A glutamate sits midway along a beta strand of this target, a VOC family protein from Bacteroidota, offering a binder both its charged side chain and its backbone. More acidic residues flank it, and a hydrophobic patch lies nearby. The binder was a nanobody, numbered here sequentially along its chain rather than by an antibody scheme. All structures and effects described here are plausible predictions from a structural model, unverified by experiment.

Target sequence: MKINYIACIMLVLTFSTVQAQDNYEKLTISIGVVVSDLETSLDFYTNIMGMEETGELDLDGSFGKVSGLTGGKPLLVKILKLKNSPDATELKLVSFGNEKTDMDNHIQDQNGMQYTTFFINSTENIIKRIRENNIKFLGDTPIQLPDGRNFILIQDPDGVFIEIIGH

Starting nanobody: EVQLVESGGGQVETGGSLRLSCQASGSIFSLYSMAWFRQRPGKEREFVATILPRTGKITYGSSVKGRFTISRDNAKSTVYLQMNSLKPEDTAVYYCYAKDWFGDSWGQGTQVTVSS

Computed backbone of the complex, before any changes:
Amino acid sequence: MKINYIACIMLVLTFSTVQAQDNYEKLTISIGVVVSDLETSLDFYTNIMGMEETGELDLDGSFGKVSGLTGGKPLLVKILKLKNSPDATELKLVSFGNEKTDMDNHIQDQNGMQYTTFFINSTENIIKRIRENNIKFLGDTPIQLPDGRNFILIQDPDGVFIEIIGH
Amino acid sequence: EVQLVESGGGQVETGGSLRLSCQASGSIFSLYSMAWFRQRPGKEREFVATILPRTGKITYGSSVKGRFTISRDNAKSTVYLQMNSLKPEDTAVYYCYAKDWFGDSWGQGTQVTVSS
């Protein structure tokens, strides 16, 4: 009697694990960022952060309405990646011509997605670029973490907080 | 959904030239970001060239810049890769790539073999 009971349990367990593991098609997500000025943000994410522009998308207003993304406004999207690989995370920049709002001072000032983190091998060159472009280091950053890496906090042109962690 | 079919691959001697073509079907070609990738045996796919639809901005991988030229003909829904001064290390399967809102589309690939 114990042998038949064990065989039924094992069959159910294998079936359940197969279904749970296959739902995500990709191990990355794409992140959309609405920006006040597309060229200014493109310059920040490419020339300061070192991302690559790898694509553009031009979608008409009918898709924006039907999908619920824009309510009928057309969109031009700039696609950025950390490197030009099919598996890299996509940062999608889009603008609708909205005026720049006042920048938050700290991540808790509003709810929602407030920051992104870039893990890099060396911080020397990005620190130089940040200084040369008069971008404000937040708090007392750069600060050194217990493992010897630098922690840096800045904001993008619209006030999105950017953590940069690296040696 | 866009379907991509590459052609123009083959065997060529070092220093030679080939022109690859990629025919797109099924969607509005002029709105797509088009690219070429390649895969050497045992390697991951690597970036070769891209041409953006709106700005026309062109970018090349460092190993092919100055030797390869990407172009597009929107009337024919075709993207090209002119490959000059070919080297044995250019031997790979070359893939056409299109990016749209819903994801990536890949061609089947075309073999390029550069002999010594």
């Amino acid at each position: 009697m114990k042998i038949n009971y064990i065989a039924c349990i094992m069959l159910v367990l294998t079936f359940s694990t197969v279904q749970a593991q296959d739902n995500y098609e990709k191990l990355t997500i794409s992140i959309g960022v609405v920006v006040s000025d597309l060229e200014t943000s493109l310059d920040f994410y490419t020339n300061i952060m070192g991302m690559e522009e790898t694509g553009e998308l031009d979608l008409d207003g009918s898709f924006g309405k039907v999908s619920g993304l824009t309510g009928g406004k057309p969109l031009l999207v700039k696609i950025l990646k950390l490197k030009n690989s099919p598996d890299a995370t996509e940062l999608k920049l889009v603008s609708f011509g909205n005026e720049k709002t006042d920048m938050d001072n700290h991540i808790q000032d509003q709810n929602g997605m407030q920051y992104t983190t870039f893990f890099i091998n060396s911080t020397e060159n990005i620190i130089k670029r940040i200084r040369e472009n008069n971008i404000k280091f937040l708090g007392d950053t750069p600060i050194q973490l217990p493992d010897g890496r630098n922690f840096i906090l800045i904001q993008d042109p619209d006030g999105v907080f950017i953590e940069i962690i690296g040696h | 959904e866009v379907q991509l079919v590459e052609s123009g691959g083959g065997q060529v001697e070092t220093g030679g030239s080939l022109r690859l073509s990629c025919q797109a079907s099924g969607s509005i070609f002029s709105l797509y970001s088009m690219a070429w990738f390649r895969q050497r045996p045992g390697k991951e796919r690597e970036f070769v060239a891209t041409i953006l639809p709106r700005t026309g901005k062109i970018t090349y991988g460092s190993s092919v810049k100055g030797r390869f030229t990407i172009s597009r003909d929107n009337a024919k829904s075709t993207v090209y890769l002119q490959m000059n001064s070919l080297k044995p290390e250019d031997t790979a399967v070359y893939y056409c790539y299109a990016k749209d809102w819903f994801g990536d589309s890949w061609g089947q690939g075309t073999q390029v073999t550069v002999s010594s």

That glutamate is Glu56, and at the start the binder's CDR2 loop gathered around it, with Lys57 and Arg54 forming salt bridges to the target's Glu53 and Asp58. From CDR3, Trp101 and Phe102 lay against the hydrophobic patch, while framework aromatics met the target's Asn84 and Pro86. Each new design was built on the best so far, the working design.

Carrying L31F+F102H, the binder was predicted to bind less well than the starting nanobody. Leu31 in CDR1 had rested against the target's Asp58, and Phe102 against Phe63. The model could not place the new design with confidence. A more polar histidine may be a poorer partner for Phe63, but either change could have been responsible.

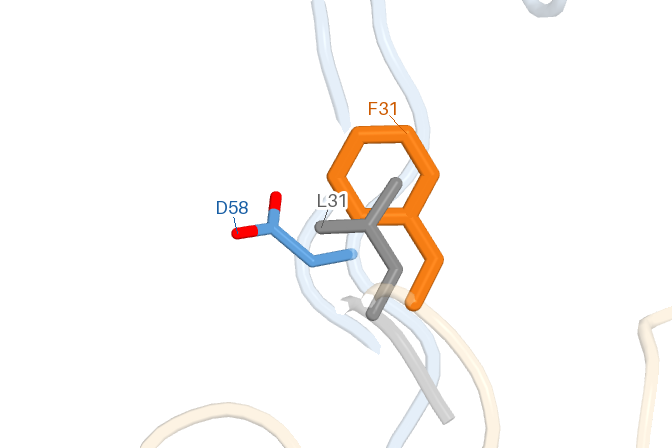
L31F beside the target's Asp58, with the old side chain in gray, the new one in orange and the target in blue. The close-ups each come from a single predicted structure, whose polar contacts are dashed; some don't hold up in repeat predictions, and the text doesn't count them.

Modeling suggested that, with S33Y+L52F, the binder gained affinity. Ser33 in CDR1 had hydrogen-bonded to the backbone of the target's Glu56, whereas tyrosine packed on Thr54 and bonded to Asn84. In CDR2, Phe52 covered the target's Glu53 and Thr54, where leucine had touched Glu53, Gly55 and Glu56. The binder shifted, loosening CDR2's hold on Glu56 but bringing its Phe29 onto the target's Leu59 and Phe63. The added hydrophobic packing may explain the gain, and this became the working design.

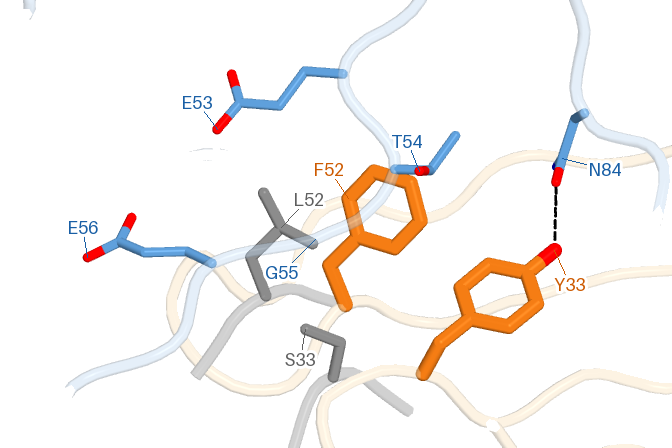
S33Y and L52F with the target's Glu53 through Glu56 and Asn84.

The predicted affinity with Y97D trailed that of the working design. Tyr97, at the base of CDR3, had packed on the target's Pro86, while aspartate found no lasting partner. The binder shifted, and its Phe29 and Tyr32 lost contacts even as CDR2 gained some. A small charged group is probably a poor substitute for a ring here, and Tyr97 stayed.

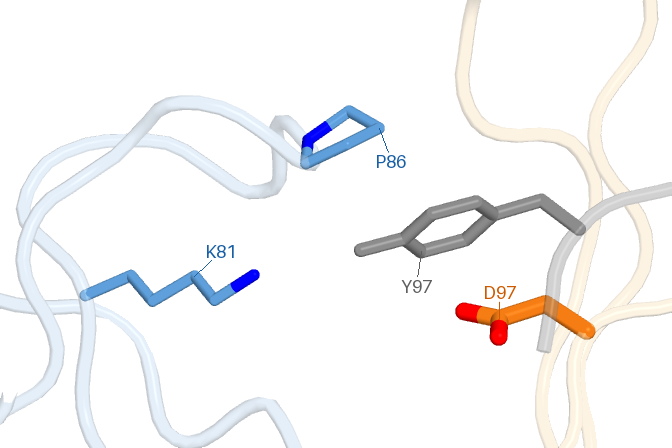
Y97D near the target's Lys81 and Pro86.

Bearing Y33Q, the binder was predicted to bind more strongly. Glutamine gave up tyrosine's bond to the target's Asn84, instead hydrogen-bonding to the backbone of Thr54 and Glu56 and packing on Gly55. The binder moved again: Phe29 left the hydrophobic patch, but Phe52 and Pro53 settled onto the target's Glu56. Glutamine's amide can both donate and accept hydrogen bonds, which likely suits an exposed strand backbone. Gln33 was carried forward.

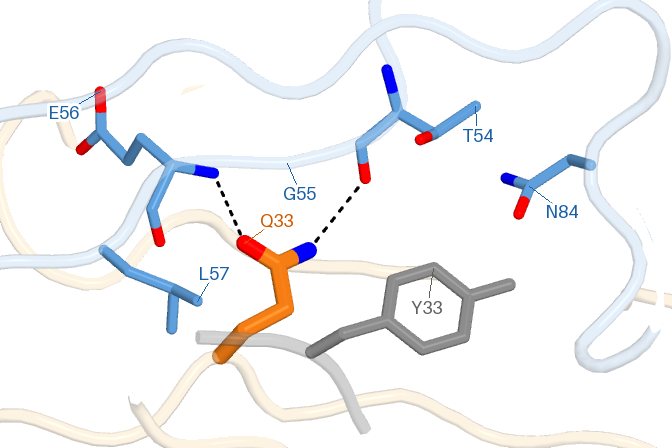
Y33Q with the target's Thr54 through Leu57 and Asn84.

Within the binder, P53K+W101I sharply decreased predicted affinity. Pro53 had packed on the target's Glu56, and Trp101 had spread across Asp58, Leu59, Leu69, Leu75 and Val77. No reliable binding arrangement emerged for the new design. Isoleucine is probably too small to span that patch, and losing proline may also have relaxed CDR2.

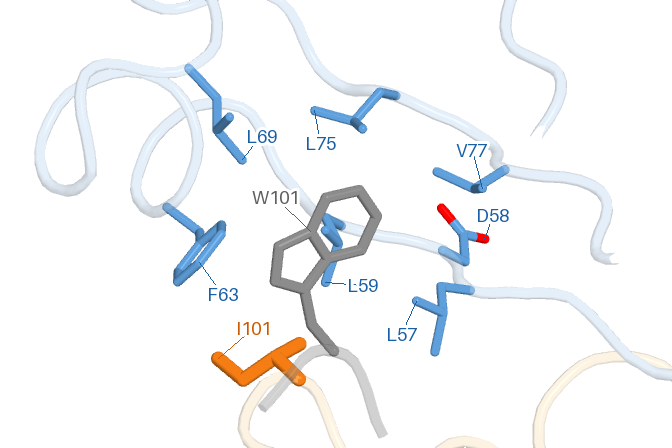
W101I with the target's hydrophobic patch, including Leu59, Phe63, Leu69, Leu75 and Val77.

With P53R+F102L, modeled binding was severely impaired relative to the working design. Once more the model found no convincing placement, leaving no new contacts to inspect. The changes removed Pro53 from the target's Glu56 and an aromatic partner from Phe63. A positive charge at position 53 might seem suited to this acidic strand, but neither design carrying one showed a benefit.

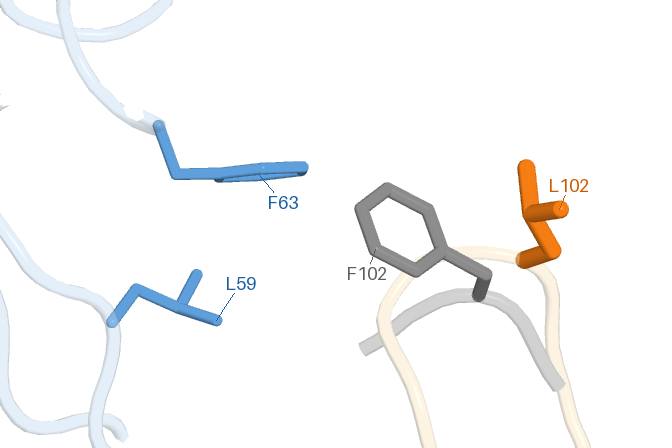
F102L beside the target's Leu59 and Phe63.

The model indicated that T55S+K99R added affinity. In CDR2, Ser55 kept threonine's hydrogen bonds to the target's Glu56, although it lost the packing. In CDR3, Arg99 kept lysine's salt bridge to the target's Glu90 and its contact with Leu57, but left Ile79 and traded a nearby positive charge, Lys26, for another, Lys92. The binder's Trp101 also reached Leu57. Arginine's broad charged group may pair better with Glu90, though the changes were not separated. Both joined the working design.

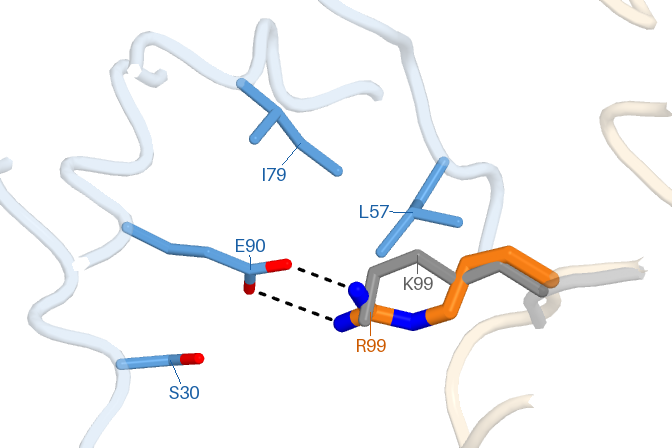
K99R with the target's Ser30, Leu57, Ile79 and Glu90.

The computed affinity with L31R+Y97W exceeded that of the working design. By now Leu31 had no steady contact, and arginine in its place formed salt bridges with the target's Asp58 and Asp60. Neither tyrosine nor tryptophan at position 97 touched the target consistently, and the binder's Gln33 lost its packing on Gly55. A long, positive side chain between neighboring aspartates is the likeliest explanation, although an indirect effect of Trp97 remains possible. Both changes were kept.

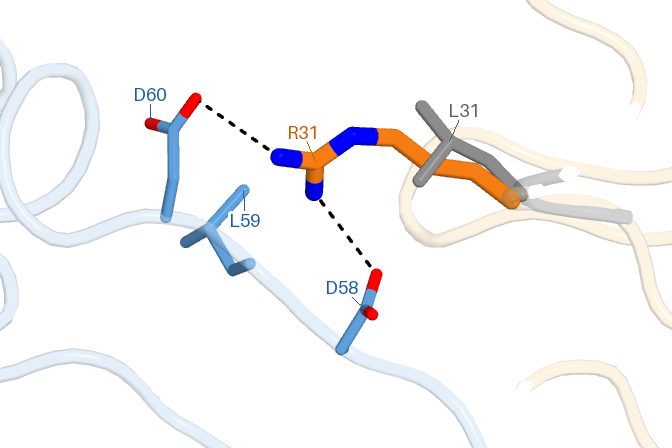
L31R with the target's Asp58, Leu59 and Asp60.

Bearing R31M+D100F, the binder was expected to bind far less strongly. Uncharged methionine lost the salt bridges to the target's Asp58 and Asp60. In CDR3, Asp100 had only grazed Leu57, and phenylalanine found nothing to hold. Next door, Trp101 gained the target's Phe63 but lost Leu57 and Asp58, while Gln33 lost its bond to Glu56. The missing charge probably mattered, perhaps compounded by a disturbed CDR3.

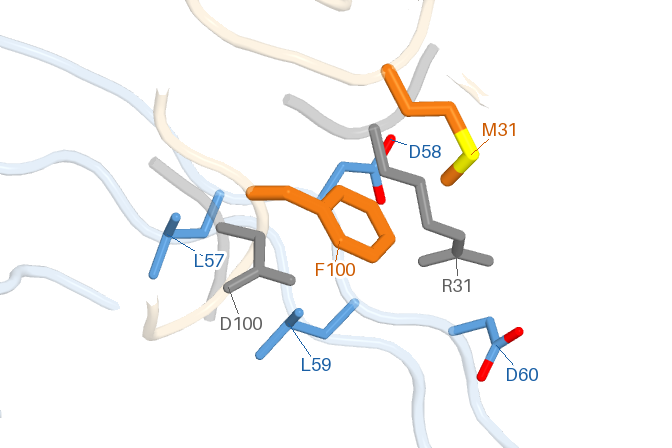
R31M and D100F with the target's Leu57 through Asp60.

The R31L+F52L changes decreased the binder's predicted affinity. Both restored starting residues. Leu31 could not replace the salt bridges, and Leu52 covered the target's Gly55 and Glu56 without reaching Glu53 and Thr54 as phenylalanine had. The binder's Lys57 also lost its bridge to Glu53, and Gln33 its bond to Glu56. The result fits a preference for charge at position 31 and a broad ring at 52, without showing which counted more.

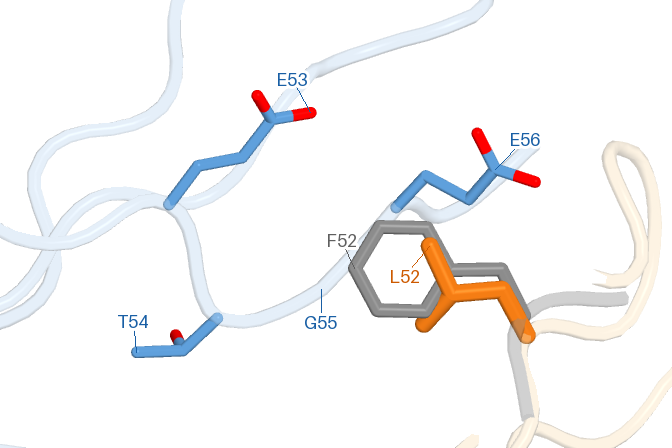
F52L along the target's Glu53 through Glu56.

Carrying G56T+F102L, the binder fell behind the working design in modeled binding. The binder's Gly56, in CDR2, had only brushed the target's Glu56, and threonine added a hydrogen bond to it. However, Arg54 lost its backbone bond to that glutamate and its packing on Leu76. Leu102 scarcely reached the target's Phe63, where phenylalanine had packed on both Leu59 and Phe63. The new bond apparently could not offset these losses.

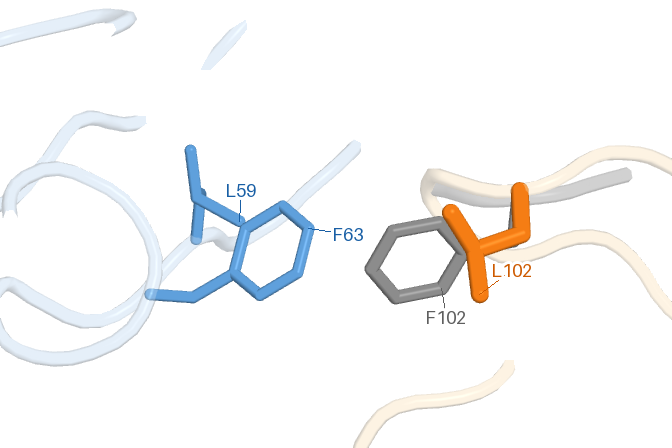
F102L with the target's Leu59 and Phe63.

Modeling suggested that F52H+D100S cost the binder affinity. Like leucine, His52 touched the target's Gly55 and Glu56 but not Glu53 or Thr54. Ser100 grazed Leu57 much as aspartate had. The visible loss was thus at position 52, where a smaller, more polar ring may cover the strand less well, although Asp100 could have a role that target contacts do not reveal.

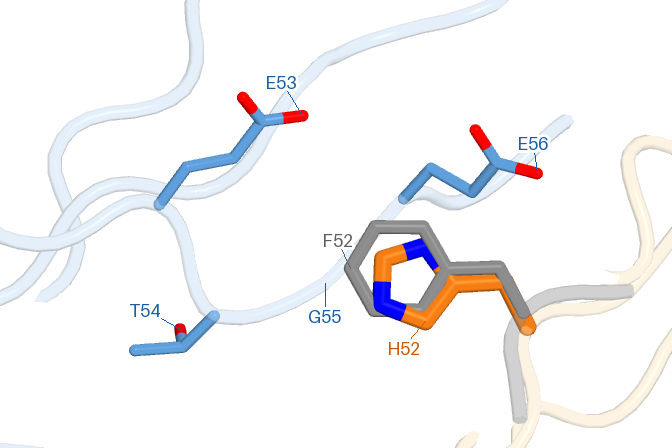
F52H with the target's Glu53, Thr54, Gly55 and Glu56.

The predicted affinity with G56A roughly equaled that of the working design. Glycine's faint contact with the target's Glu56 disappeared, and alanine made no steady one of its own. This spot in CDR2 seemed to have room for a methyl group but no use for it, so Gly56 remained.

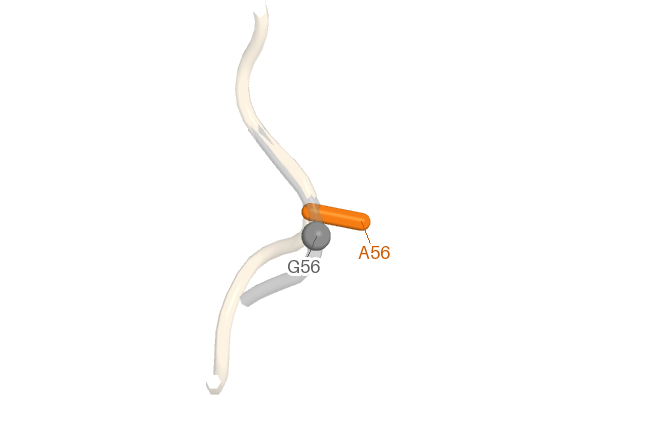
G56A, with no target residue close enough to be drawn.

With S55T+D100Q, the binder was predicted to bind much more weakly. Thr55 kept serine's hydrogen bonds to the target's Glu56 and added packing, while Gln100 only skimmed Leu57, as aspartate had. These contacts do not explain so large a drop. Further along CDR3, though, Trp101 lost the target's Asp58 and Phe102 lost Leu59. Asp100 may help position those rings, but that remains an inference because it was never changed alone.

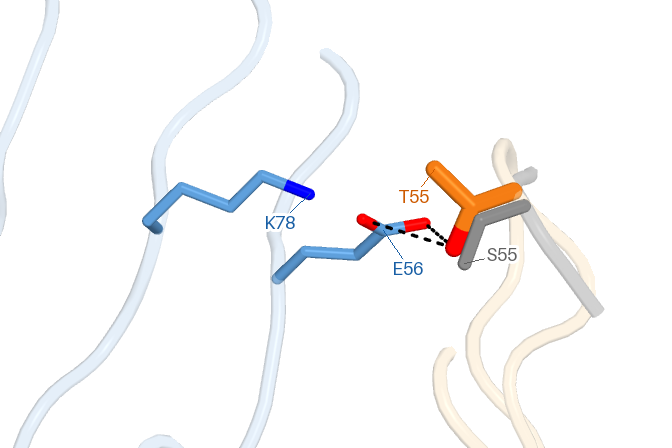
S55T near the target's Glu56 and Lys78.

Introducing F52N+R99Y greatly reduced the binder's computed affinity. Asn52 touched only Glu56 of the stretch that phenylalanine had covered. Tyr99 packed on the target's Leu57, Ile79 and Glu90, but replaced the salt bridge to Glu90 with a neutral hydrogen bond. Trp101 moved off Asp58 and Leu75 toward Phe63 and Lys92, and Gln33 lost its bond to Thr54. The new packing seemingly could not repay the lost charge pairing and strand coverage.

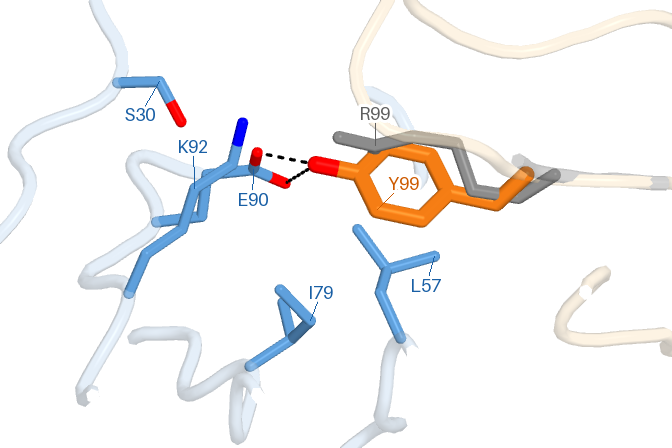
R99Y with the target's Ser30, Leu57, Ile79, Glu90 and Lys92.

Carrying F52N+P53Y, the binder was predicted to be badly impaired. This time Asn52 hydrogen-bonded to the target's Glu56, but again left Glu53 through Gly55 uncovered. Tyr53 packed on Asp58, whereas proline had packed on Glu56. Elsewhere, Arg31 lost its bridge to the target's Asp60, and Trp101 and Phe102 each lost some packing. Reshaping CDR2 may therefore have unsettled the neighboring loops too.

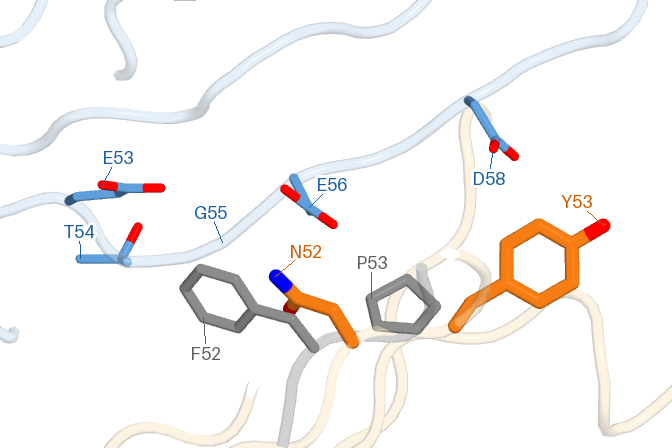
F52N and P53Y with the target's Glu53 through Glu56 and Asp58.

Modeling pointed to a large loss of affinity with R54Y+W101L. Tyr54 kept the backbone bond to the target's Glu56 and the packing on Asp58 and Leu76, but could not form arginine's salt bridge to Asp58. Leu101 touched only Leu59, abandoning Leu57, Asp58, Leu69, Leu75 and Val77, and Phe102 slipped off Leu59. Like isoleucine, leucine was probably too small to replace tryptophan, though the lost charge may have contributed.

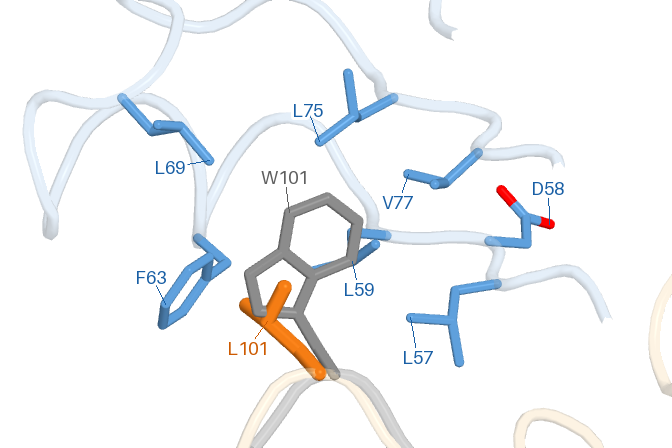
W101L with the target's Leu57 through Leu59, Phe63, Leu69, Leu75 and Val77.

The best design overall differed from the start by L31R+S33Q+L52F+T55S+Y97W+K99R. It was predicted to bind far better than the starting nanobody, and its interface was modeled with confidence.

Final nanobody: EVQLVESGGGQVETGGSLRLSCQASGSIFSRYQMAWFRQRPGKEREFVATIFPRSGKITYGSSVKGRFTISRDNAKSTVYLQMNSLKPEDTAVYYCWARDWFGDSWGQGTQVTVSS

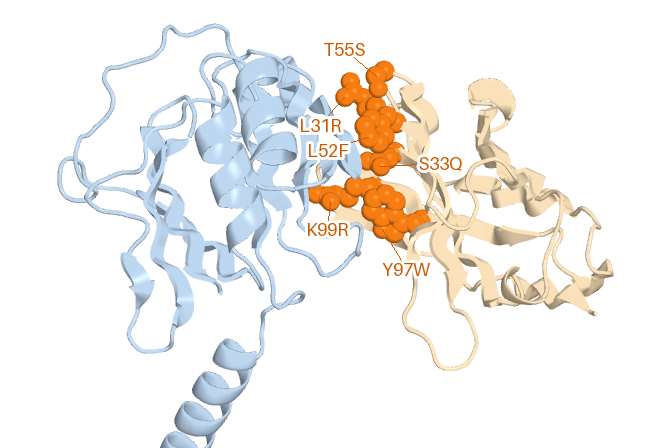
The whole final complex, with the target in pale blue, the binder in pale orange and side chains that differ from the start as orange spheres.

For this target, the predictions favor a binder that grips the strand around Glu56 and answers the acidic residues with positive charge. On the binder, that means glutamine at 33 for backbone hydrogen bonds, the best-isolated gain, along with phenylalanine at 52 to cover the strand and a small hydroxyl side chain at 55. Arg31 pairs with the target's Asp58 and Asp60, Arg54 with Asp58, Lys57 with Glu53, and Arg99 with Glu90. The hydrophobic patch appears to need large aromatics, with Trp101 across the target's Leu57, Leu59, Leu69, Leu75 and Val77, and Phe102 against Leu59 and Phe63. The framework's Phe37, Phe47 and Trp106 complete the interface at the target's Asn84 and Pro86.

The predictions argue against shrinking the binder's rings at 52, 101 or 102, neutralizing its arginines, or putting aspartate at 97. They also favor leaving Pro53 and Asp100 in place, despite their modest contacts, while position 56 tolerated alanine. Since most changes came in pairs, these preferences are firmer as a pattern than for any single residue.